Mutations in a minibinder against a Patescibacteria four-helix bundle protein

The target is a four-helix bundle protein from the Patescibacteria group, and the sequence used may be one domain of it. The site spans helices near both ends of the chain, together with neighbouring loops.

Target sequence: MKSDLKIINDFTDLTVWQLAHQLKIEVYSFTELLPDSEKYNRVTQLKKAVSSISANIAEGFGRYHFQENIQFCRQARGSLDETKDHLITSRDLHEAPIERCNGLIEKCNLLKKVLNGYIRSLKNTKYHQLITNNQ

Starting binder, 68 residues: MSNIELWNNAEENEPELIRRARYDVAFRAIRRGGGSDEEIQRAAARFARAFYDSVDGNFDDDDDEEER

Structure prediction before any mutation:
Amino acid sequence: MKSDLKIINDFTDLTVWQLAHQLKIEVYSFTELLPDSEKYNRVTQLKKAVSSISANIAEGFGRYHFQENIQFCRQARGSLDETKDHLITSRDLHEAPIERCNGLIEKCNLLKKVLNGYIRSLKNTKYHQLITNNQ
Amino acid sequence: MSNIELWNNAEENEPELIRRARYDVAFRAIRRGGGSDEEIQRAAARFARAFYDSVDGNFDDDDDEEER
Repeated sequence: MKSDLKIINDFTDLTVWQLAHQLKIEVYSFTELLPDSEKYNRVTQLKKAVSSISANIAEGFGRYHFQENIQFCRQARGSLDETKDHLITSRDLHEAPIERCNGLIEKCNLLKKVLNGYIRSLKNTKYHQLITNNQ
Repeated sequence: MSNIELWNNAEENEPELIRRARYDVAFRAIRRGGGSDEEIQRAAARFARAFYDSVDGNFDDDDDEEER
């Protein structure tokens, strides 16, 4: 029997939130590579979109009803796709090194799979009993 | 290994990160009720069976049919 079982006390303990937060940090760093002409355009749009991912996950975690949580997670997924769209644009307009753009695009793909896994577990009716019965 | 360590080698660690995200729901429920290690492991096993088994694999999770 393992003694190092995970404890979920707060949204900061969620795998999906931690990865969304890390992607946010990496995208913020990436925006420093963008041309000065994009300072108030693509930089702002990227920061806003990627920040919305972790923010929506956190807000969903605070909701009592799993359906509300799921809806916030779906909003996070939309912001993730928006983040990916901006990264593709930066790549195809040659605003930053292609390898940096592609690396973050692949991390968007990974985070989407992780988020989909989290959403699926919230939707599984067998797991709703675990959530409600342990109050 | 931390989630961030796995993230930094993402290609190798994708399945584990997905598994951890799926298990978070069970761990949250059991933690709130003060569940034993055995209860946590049974919940994780039920989760793995309900979610990984069969051909339901990678759901497109953009559908809404499960709301009812």

On the binder's first helix, W7 lies among target L19, Q22, L23, K107, L110 and L111. The second helix runs past target T15, V114 and Y118 towards I8 and F61, while the third helix and an acidic tail add scattered contacts. All structures and binding effects described here are computed, not measured. Each mutant is built on and compared with the template, the best design so far, and its mutations are carried forward only if it becomes the new template.

Predicted binding of the N3Q, L17F, R28T mutant shows a large loss relative to the template. No reliable pose emerges. In the template, binder N3 hydrogen-bonds to target T15 and Q18, L17 rests on target L19, and R28 reaches target I8 and F61. Threonine may be too short or phenylalanine too bulky, but the effects cannot be separated.

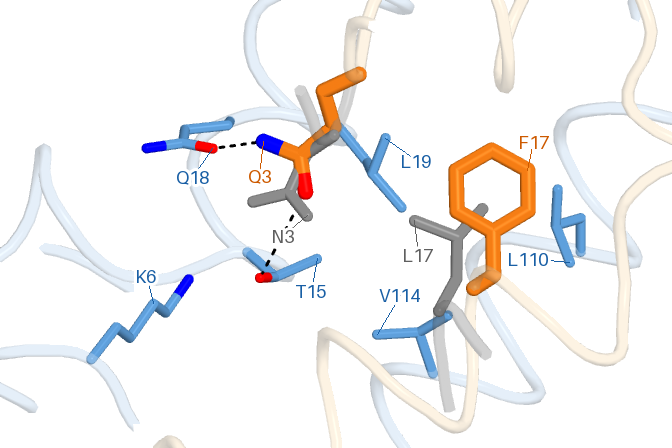
N3Q and L17F near target T15, Q18 and L19, with old side chains in gray, new ones in orange and target residues in blue. In every panel, a dashed line is a polar contact in that particular model; a bond that most other predictions lack is treated as absent in the text.

Compared with the template, the binder carrying I4V, D24G and I40Y shows a large loss of predicted affinity. Its placement is uncertain. Binder D24, on the second helix, normally forms a salt bridge with target K6 and hydrogen bonds to target T15. Glycine removes that carboxylate and favors helices poorly, a plausible cause, although binder I4 and I40 also touched the target, at Q22 and L5 respectively.

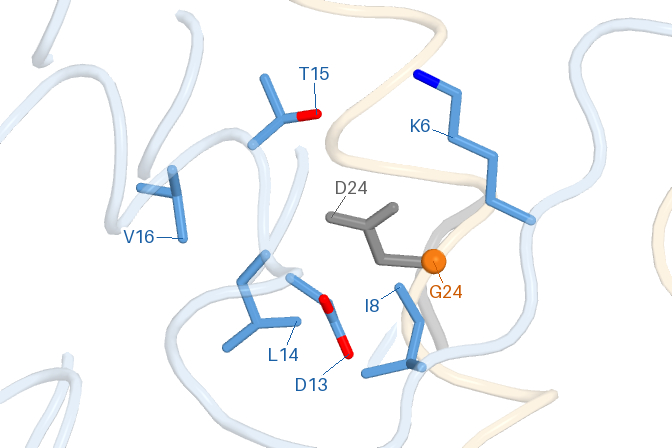
D24G with target K6, I8, L14 and T15.

For the A26K, E38K, D61N mutant, predicted affinity falls. Binder K26 gains a contact with target Y127, K38 loses a marginal one with target M1, and N61 in the tail still grazes target R120 but no longer K123. All three mutations make the binder more positive, which may suit this lysine- and arginine-rich site poorly.

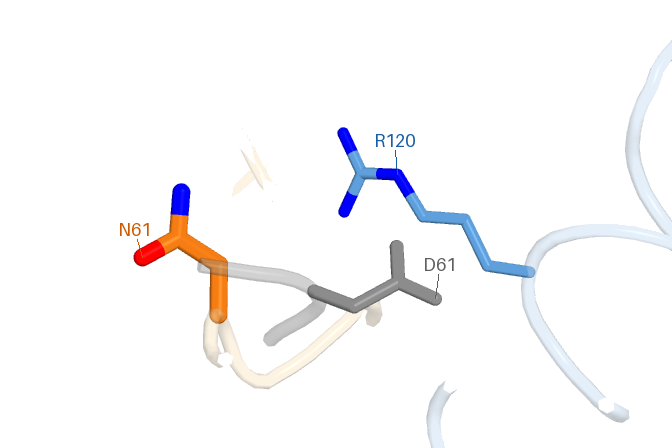
D61N beside target R120, with the old binder laid onto the new pose.

The likely effect of L17H, I18V and R22K is that binding gets much weaker. The complex cannot be modelled with confidence. The original second-helix residues cover target L19, K113, V114 and G117, so a more polar histidine and a shorter valine may thin the nonpolar packing there.

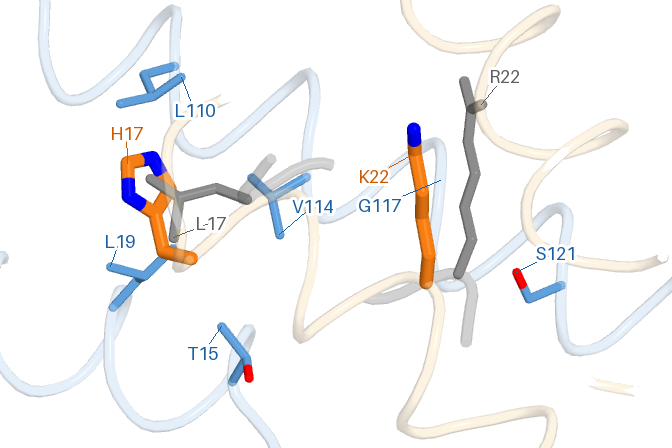
R22K and L17H with target L19, V114, G117 and S121.

After R20L, R28Y and A50V, the binder is expected to bind more loosely. Binder L20 stays on target T15. Y28 adds target F66 to its contacts but gives up the hydrogen bond to the target F61 backbone, and V50 leaves target Y127. The pose shifts, perhaps to accommodate the rigid ring, and binder I40 parts from target L5.

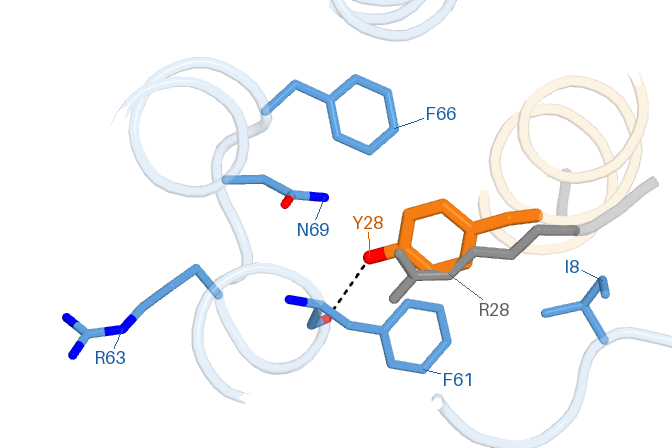
R28Y among target I8, F61 and F66.

When binding is modelled for the A21K, A26E, R46V mutant, the result is a large loss. No dependable complex is found. Binder A21 sits directly against target T15, whereas A26 and R46 have little contact, so crowding by the long lysine at position 21 is the simplest inference.

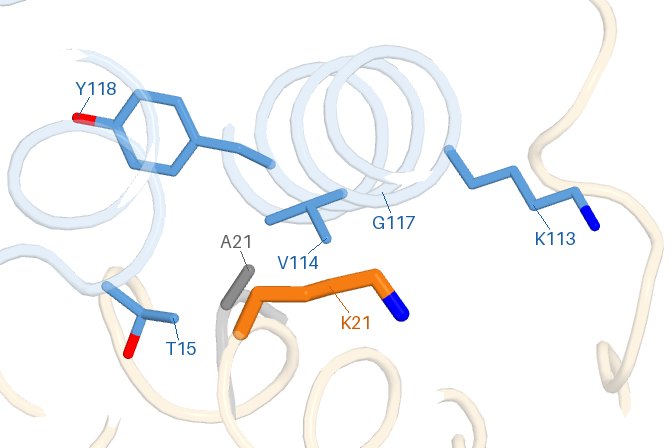
A21K with target T15, V114 and Y118.

Against the template, the binder carrying I4H, W7L and D37W shows a large loss of computed affinity. Binder H4 still meets target Q22, and W37 picks up target I7. L7 keeps target L19, Q22, K107 and L110 but loses L23, L111 and a hydrogen bond to E26. The pose moves, and binder N3 loses its hydrogen bond to target T15. Which change matters most is unresolved.

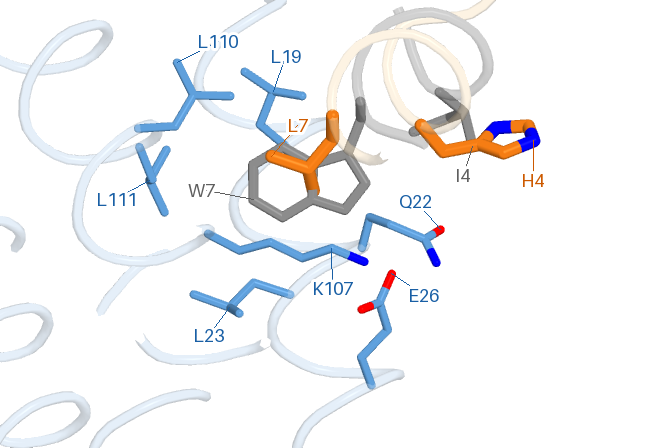
W7L and I4H with target L19, Q22, E26 and L110.

For the L17K, A50T, E66K mutant, predicted affinity falls sharply. There is no trustworthy pose to inspect. Judging from the template, L17K puts a charge against nonpolar target L19, E66K puts a like charge beside target K123, and A50T adds bulk at target Y127. Any of these could contribute.

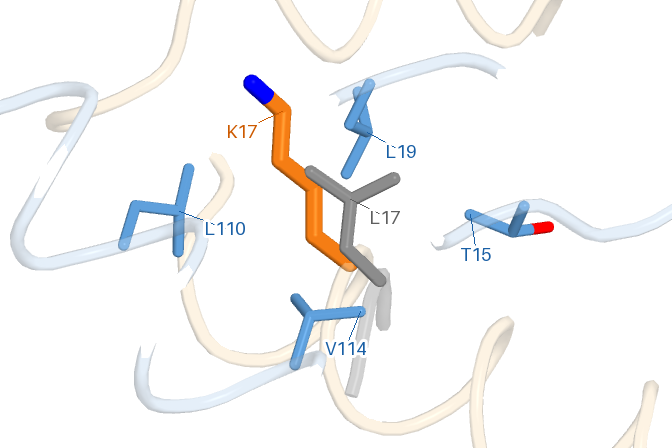
L17K near target T15, L19, L110 and V114.

The predicted effect of W7F, V25A and E65V is that binding gets much stronger, and this mutant becomes the template. Binder F7 holds target L19, Q22, K107 and L110 without the E26 hydrogen bond, A25 retains target Y118, S121 and L122, and V65 makes no lasting contact. In the shifted pose, binder N8 hydrogen-bonds to target K107, L17 reaches target L110 and A21 meets target Y118, although binder F27 and I40 lose contacts. Smaller side chains may let the helices seat more closely.

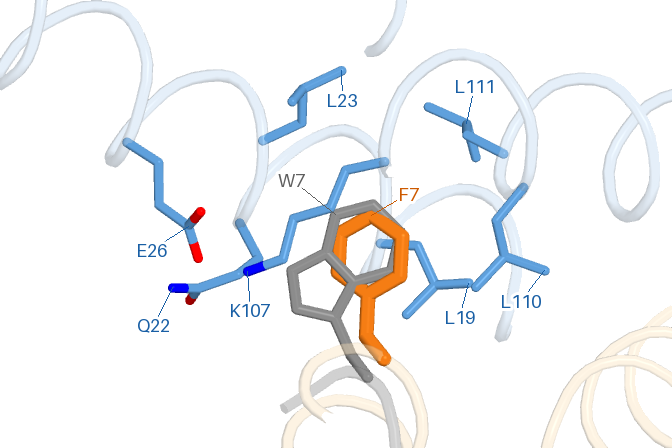
W7F among target L19, Q22, K107 and L110.

After F7Y, R20V and D62S, the binder is expected to bind far more loosely. Binder Y7 gains a hydrogen bond to the target K107 backbone but leaves target Q22. V20 stays on target T15, S62 remains free, and binder D63 loses target R77 and I119. Burying a hydroxyl among leucines may cost more than the new bond returns, and valine may weaken the second helix.

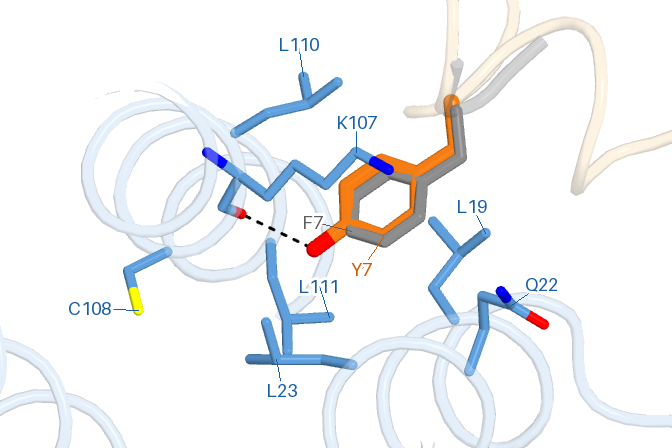
F7Y with target L19, Q22, K107 and L110.

Modelled binding of the R22L, R28I, D61G mutant shows a gain, making it the new template. Binder L22 keeps a backbone hydrogen bond to target S121 and also covers target G117. I28 trades the hydrogen bond to the target F61 backbone for contact with target Y118, retaining I8 and F61. G61 only brushes target N116, but the nearby tail backbone gains hydrogen bonds to target N116 and R120. Both aliphatic packing and a more flexible tail may help.

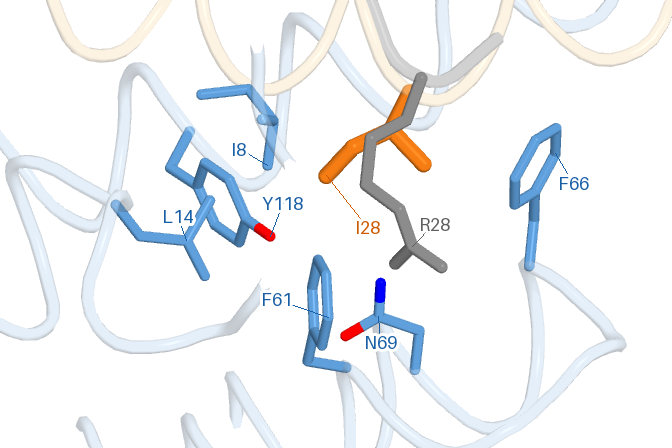
R28I among target I8, F61 and Y118.

In comparison to the template, the binder carrying N3A, F51I and D64P shows essentially no change in predicted affinity. Binder A3 gives up the hydrogen bonds to target T15 and Q18, I51 keeps target R120 while exchanging N124 for S121, and P64 has no stable partner. The bonds from position 3 appear dispensable.

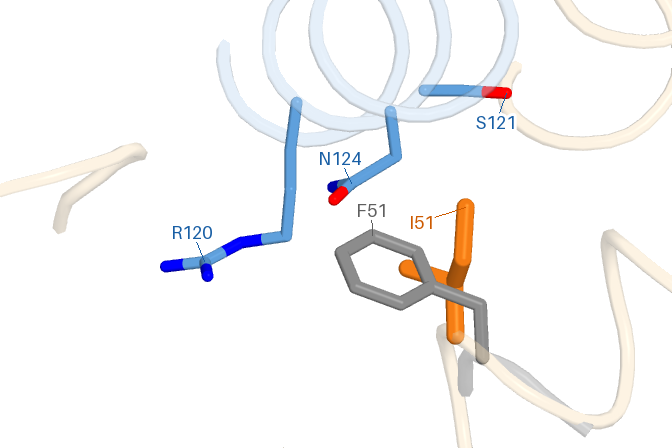
F51I beside target R120, S121 and N124.

For the F47N, F59D, D62K mutant, computed affinity falls. Binder N47 hydrogen-bonds to target S121 and T125 but covers less surface, D59 loses the ring's packing against target G117 and R120, and K62 forfeits a salt bridge with target R77. The pose shifts as well. The new hydrogen bonds apparently do not repay the lost packing and charge pairing.

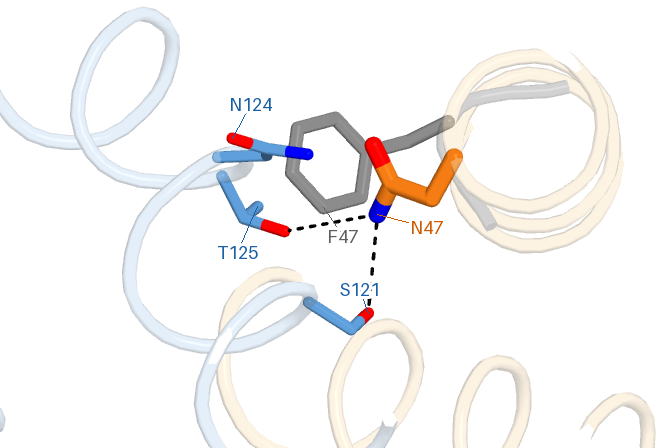
F47N with target S121, N124 and T125, the old binder being laid onto the new pose.

The likely effect of A29V, V55S and D63E is that binding gets neither stronger nor weaker. Binder V29 adds target L122 and Y127 to its contacts with F66 and T125, S55 hydrogen-bonds to target R120, and E63 draws back from that arginine. The added contacts bring no evident benefit.

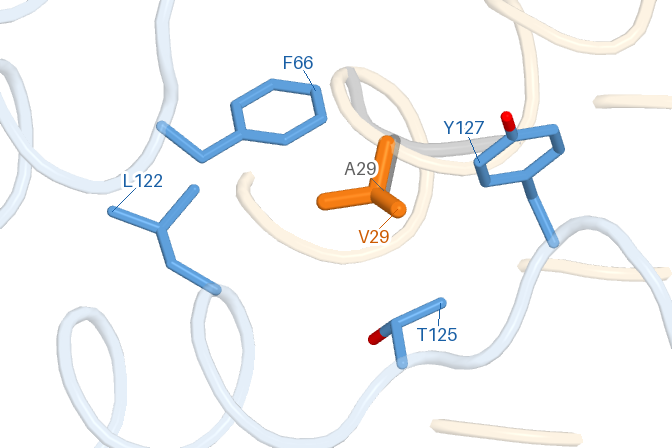
A29V among target F66, L122, T125 and Y127.

After N3A, Q41A and D63S, the binder is expected to bind about as before. Binder position 3 again loses its hydrogen bonds, A41 still touches target L5 without bonding to its backbone, and S63 only skims target R120 and K123. These polar contacts may be worth little because water can replace them.

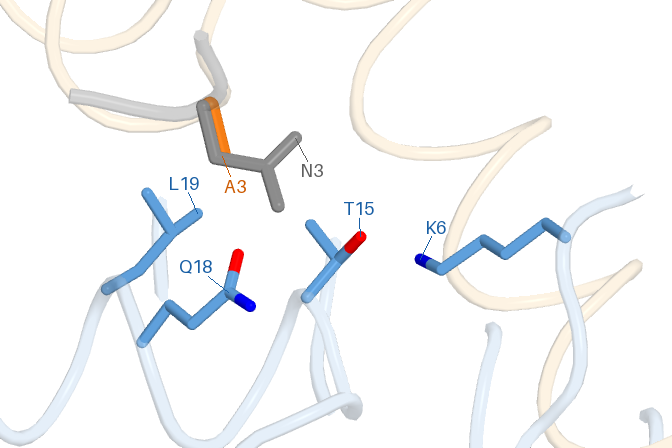
N3A near target T15, Q18 and L19.

When binding is modelled for the N3L, F27L, R32L mutant, the result is a large loss. Binder L3 lies on target Q18 and L19 without hydrogen bonds, and L27 keeps target I7 and I8. L32 retains only target F66, losing Y64, its backbone hydrogen bond included, and Q129. Binder D37 also leaves target I7. A poorer hold on the target loops is a plausible cause, as is bulk at position 3.

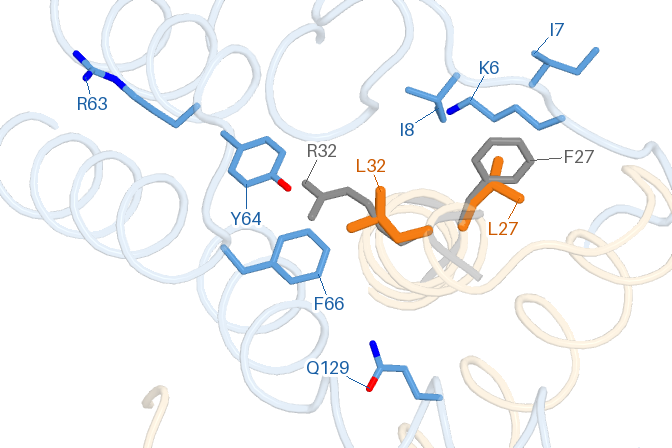
R32L and F27L with target I7, I8, Y64, F66 and Q129.

Compared with the template, the binder carrying F7W, A10P and V55S shows about the same predicted affinity. Binder W7 regains target L111 and the hydrogen bond to target E26, while N8 loses its bond to target K107. P10 stays on target L110, and S55 makes no persistent contact. Proline is probably tolerated because it sits at the start of the second helix.

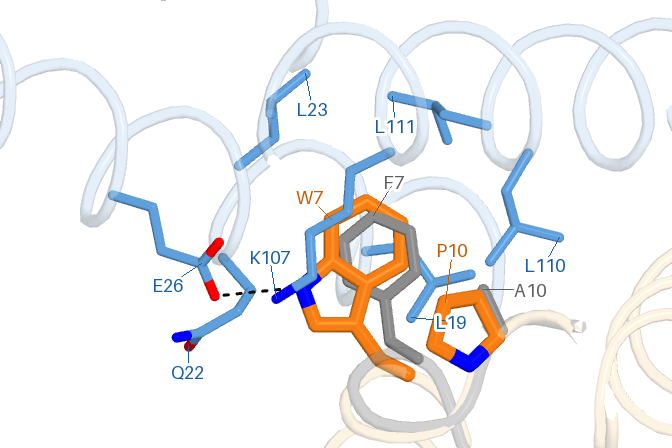
F7W and A10P with target E26, K107, L110 and L111.

For the N3F, I4V, V55L mutant, predicted affinity falls. Binder F3 touches only target Q18, while V4 keeps target Q22 and L55 remains at the fringe of target R120. Since alanine at position 3 shed the same hydrogen bonds without apparent cost, the large ring or the lower helix propensity of V4 is a likelier explanation.

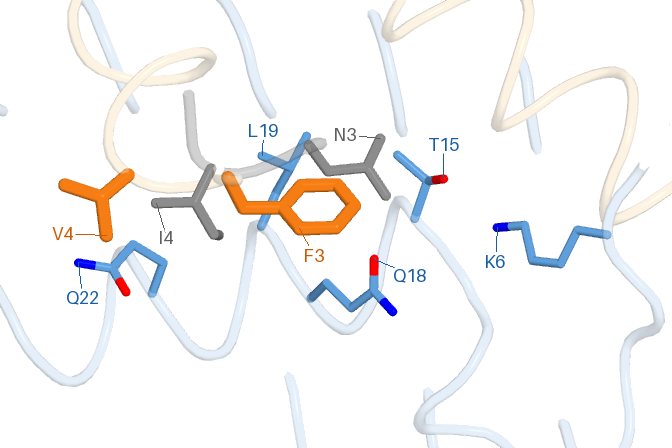
N3F and I4V near target T15, Q18 and Q22.

The expected effect of F7W, D60H and V65E is that binding stays about level. Binder W7 again reaches target E26 and L111, but N8 loses target K107, and A10 and L17 lose target L110. H60 touches target K113 without the former salt bridge, and E65 stays free. Undoing both W7F and E65V at no clear cost suggests that V25A drove their shared gain, although no mutant tests it alone.

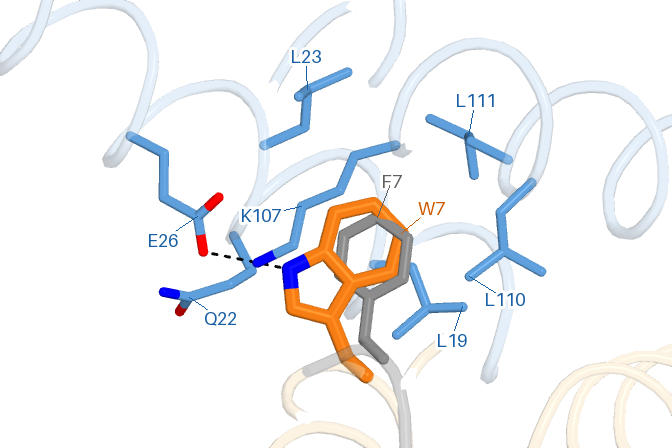
F7W among target L19, L23, E26 and L111.

The best design overall carries W7F, R22L, V25A, R28I, D61G and E65V. Its interface is modelled with confidence, and it is predicted to bind far better than the starting binder.

Final sequence: MSNIELFNNAEENEPELIRRALYDAAFIAIRRGGGSDEEIQRAAARFARAFYDSVDGNFDGDDDVEER

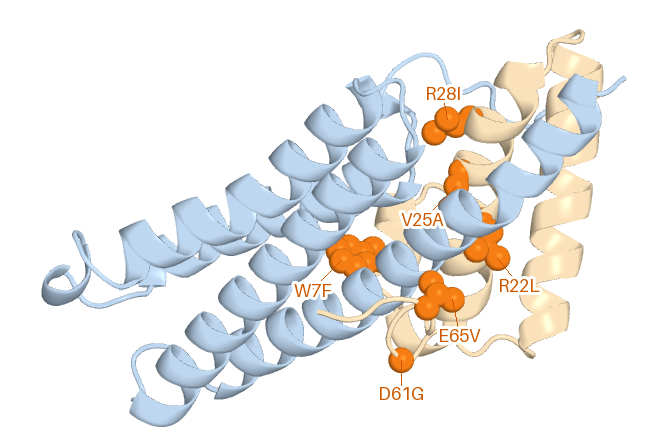
The final complex, with the target in pale blue, the binder in pale orange and side chains that differ from the start as orange spheres.

The predictions favor a binder whose second helix carries the interface, though each preference is inferred from mutations made in groups. That helix does best with alanine at positions 21 and 25, against target Y118, and aliphatic residues at 17, 18, 22 and 28, over target L19, V114, G117 and F61 respectively. Its favored polar anchors are D24, for target K6 and T15, and R32, for the target Y64 backbone. Elsewhere on the binder, phenylalanine or tryptophan at 7 suits the patch around target L19 and L110, and phenylalanines at 47 and 59 cover the target helix around R120 and S121. The hydrogen bonds from binder positions 3 and 41 appear optional. The predictions disfavor mutants with polar or charged residues at 17, bulk at 3 or 21, tyrosine at 7 or 28, glycine at 24, or lysines in place of the tail's acidic residues.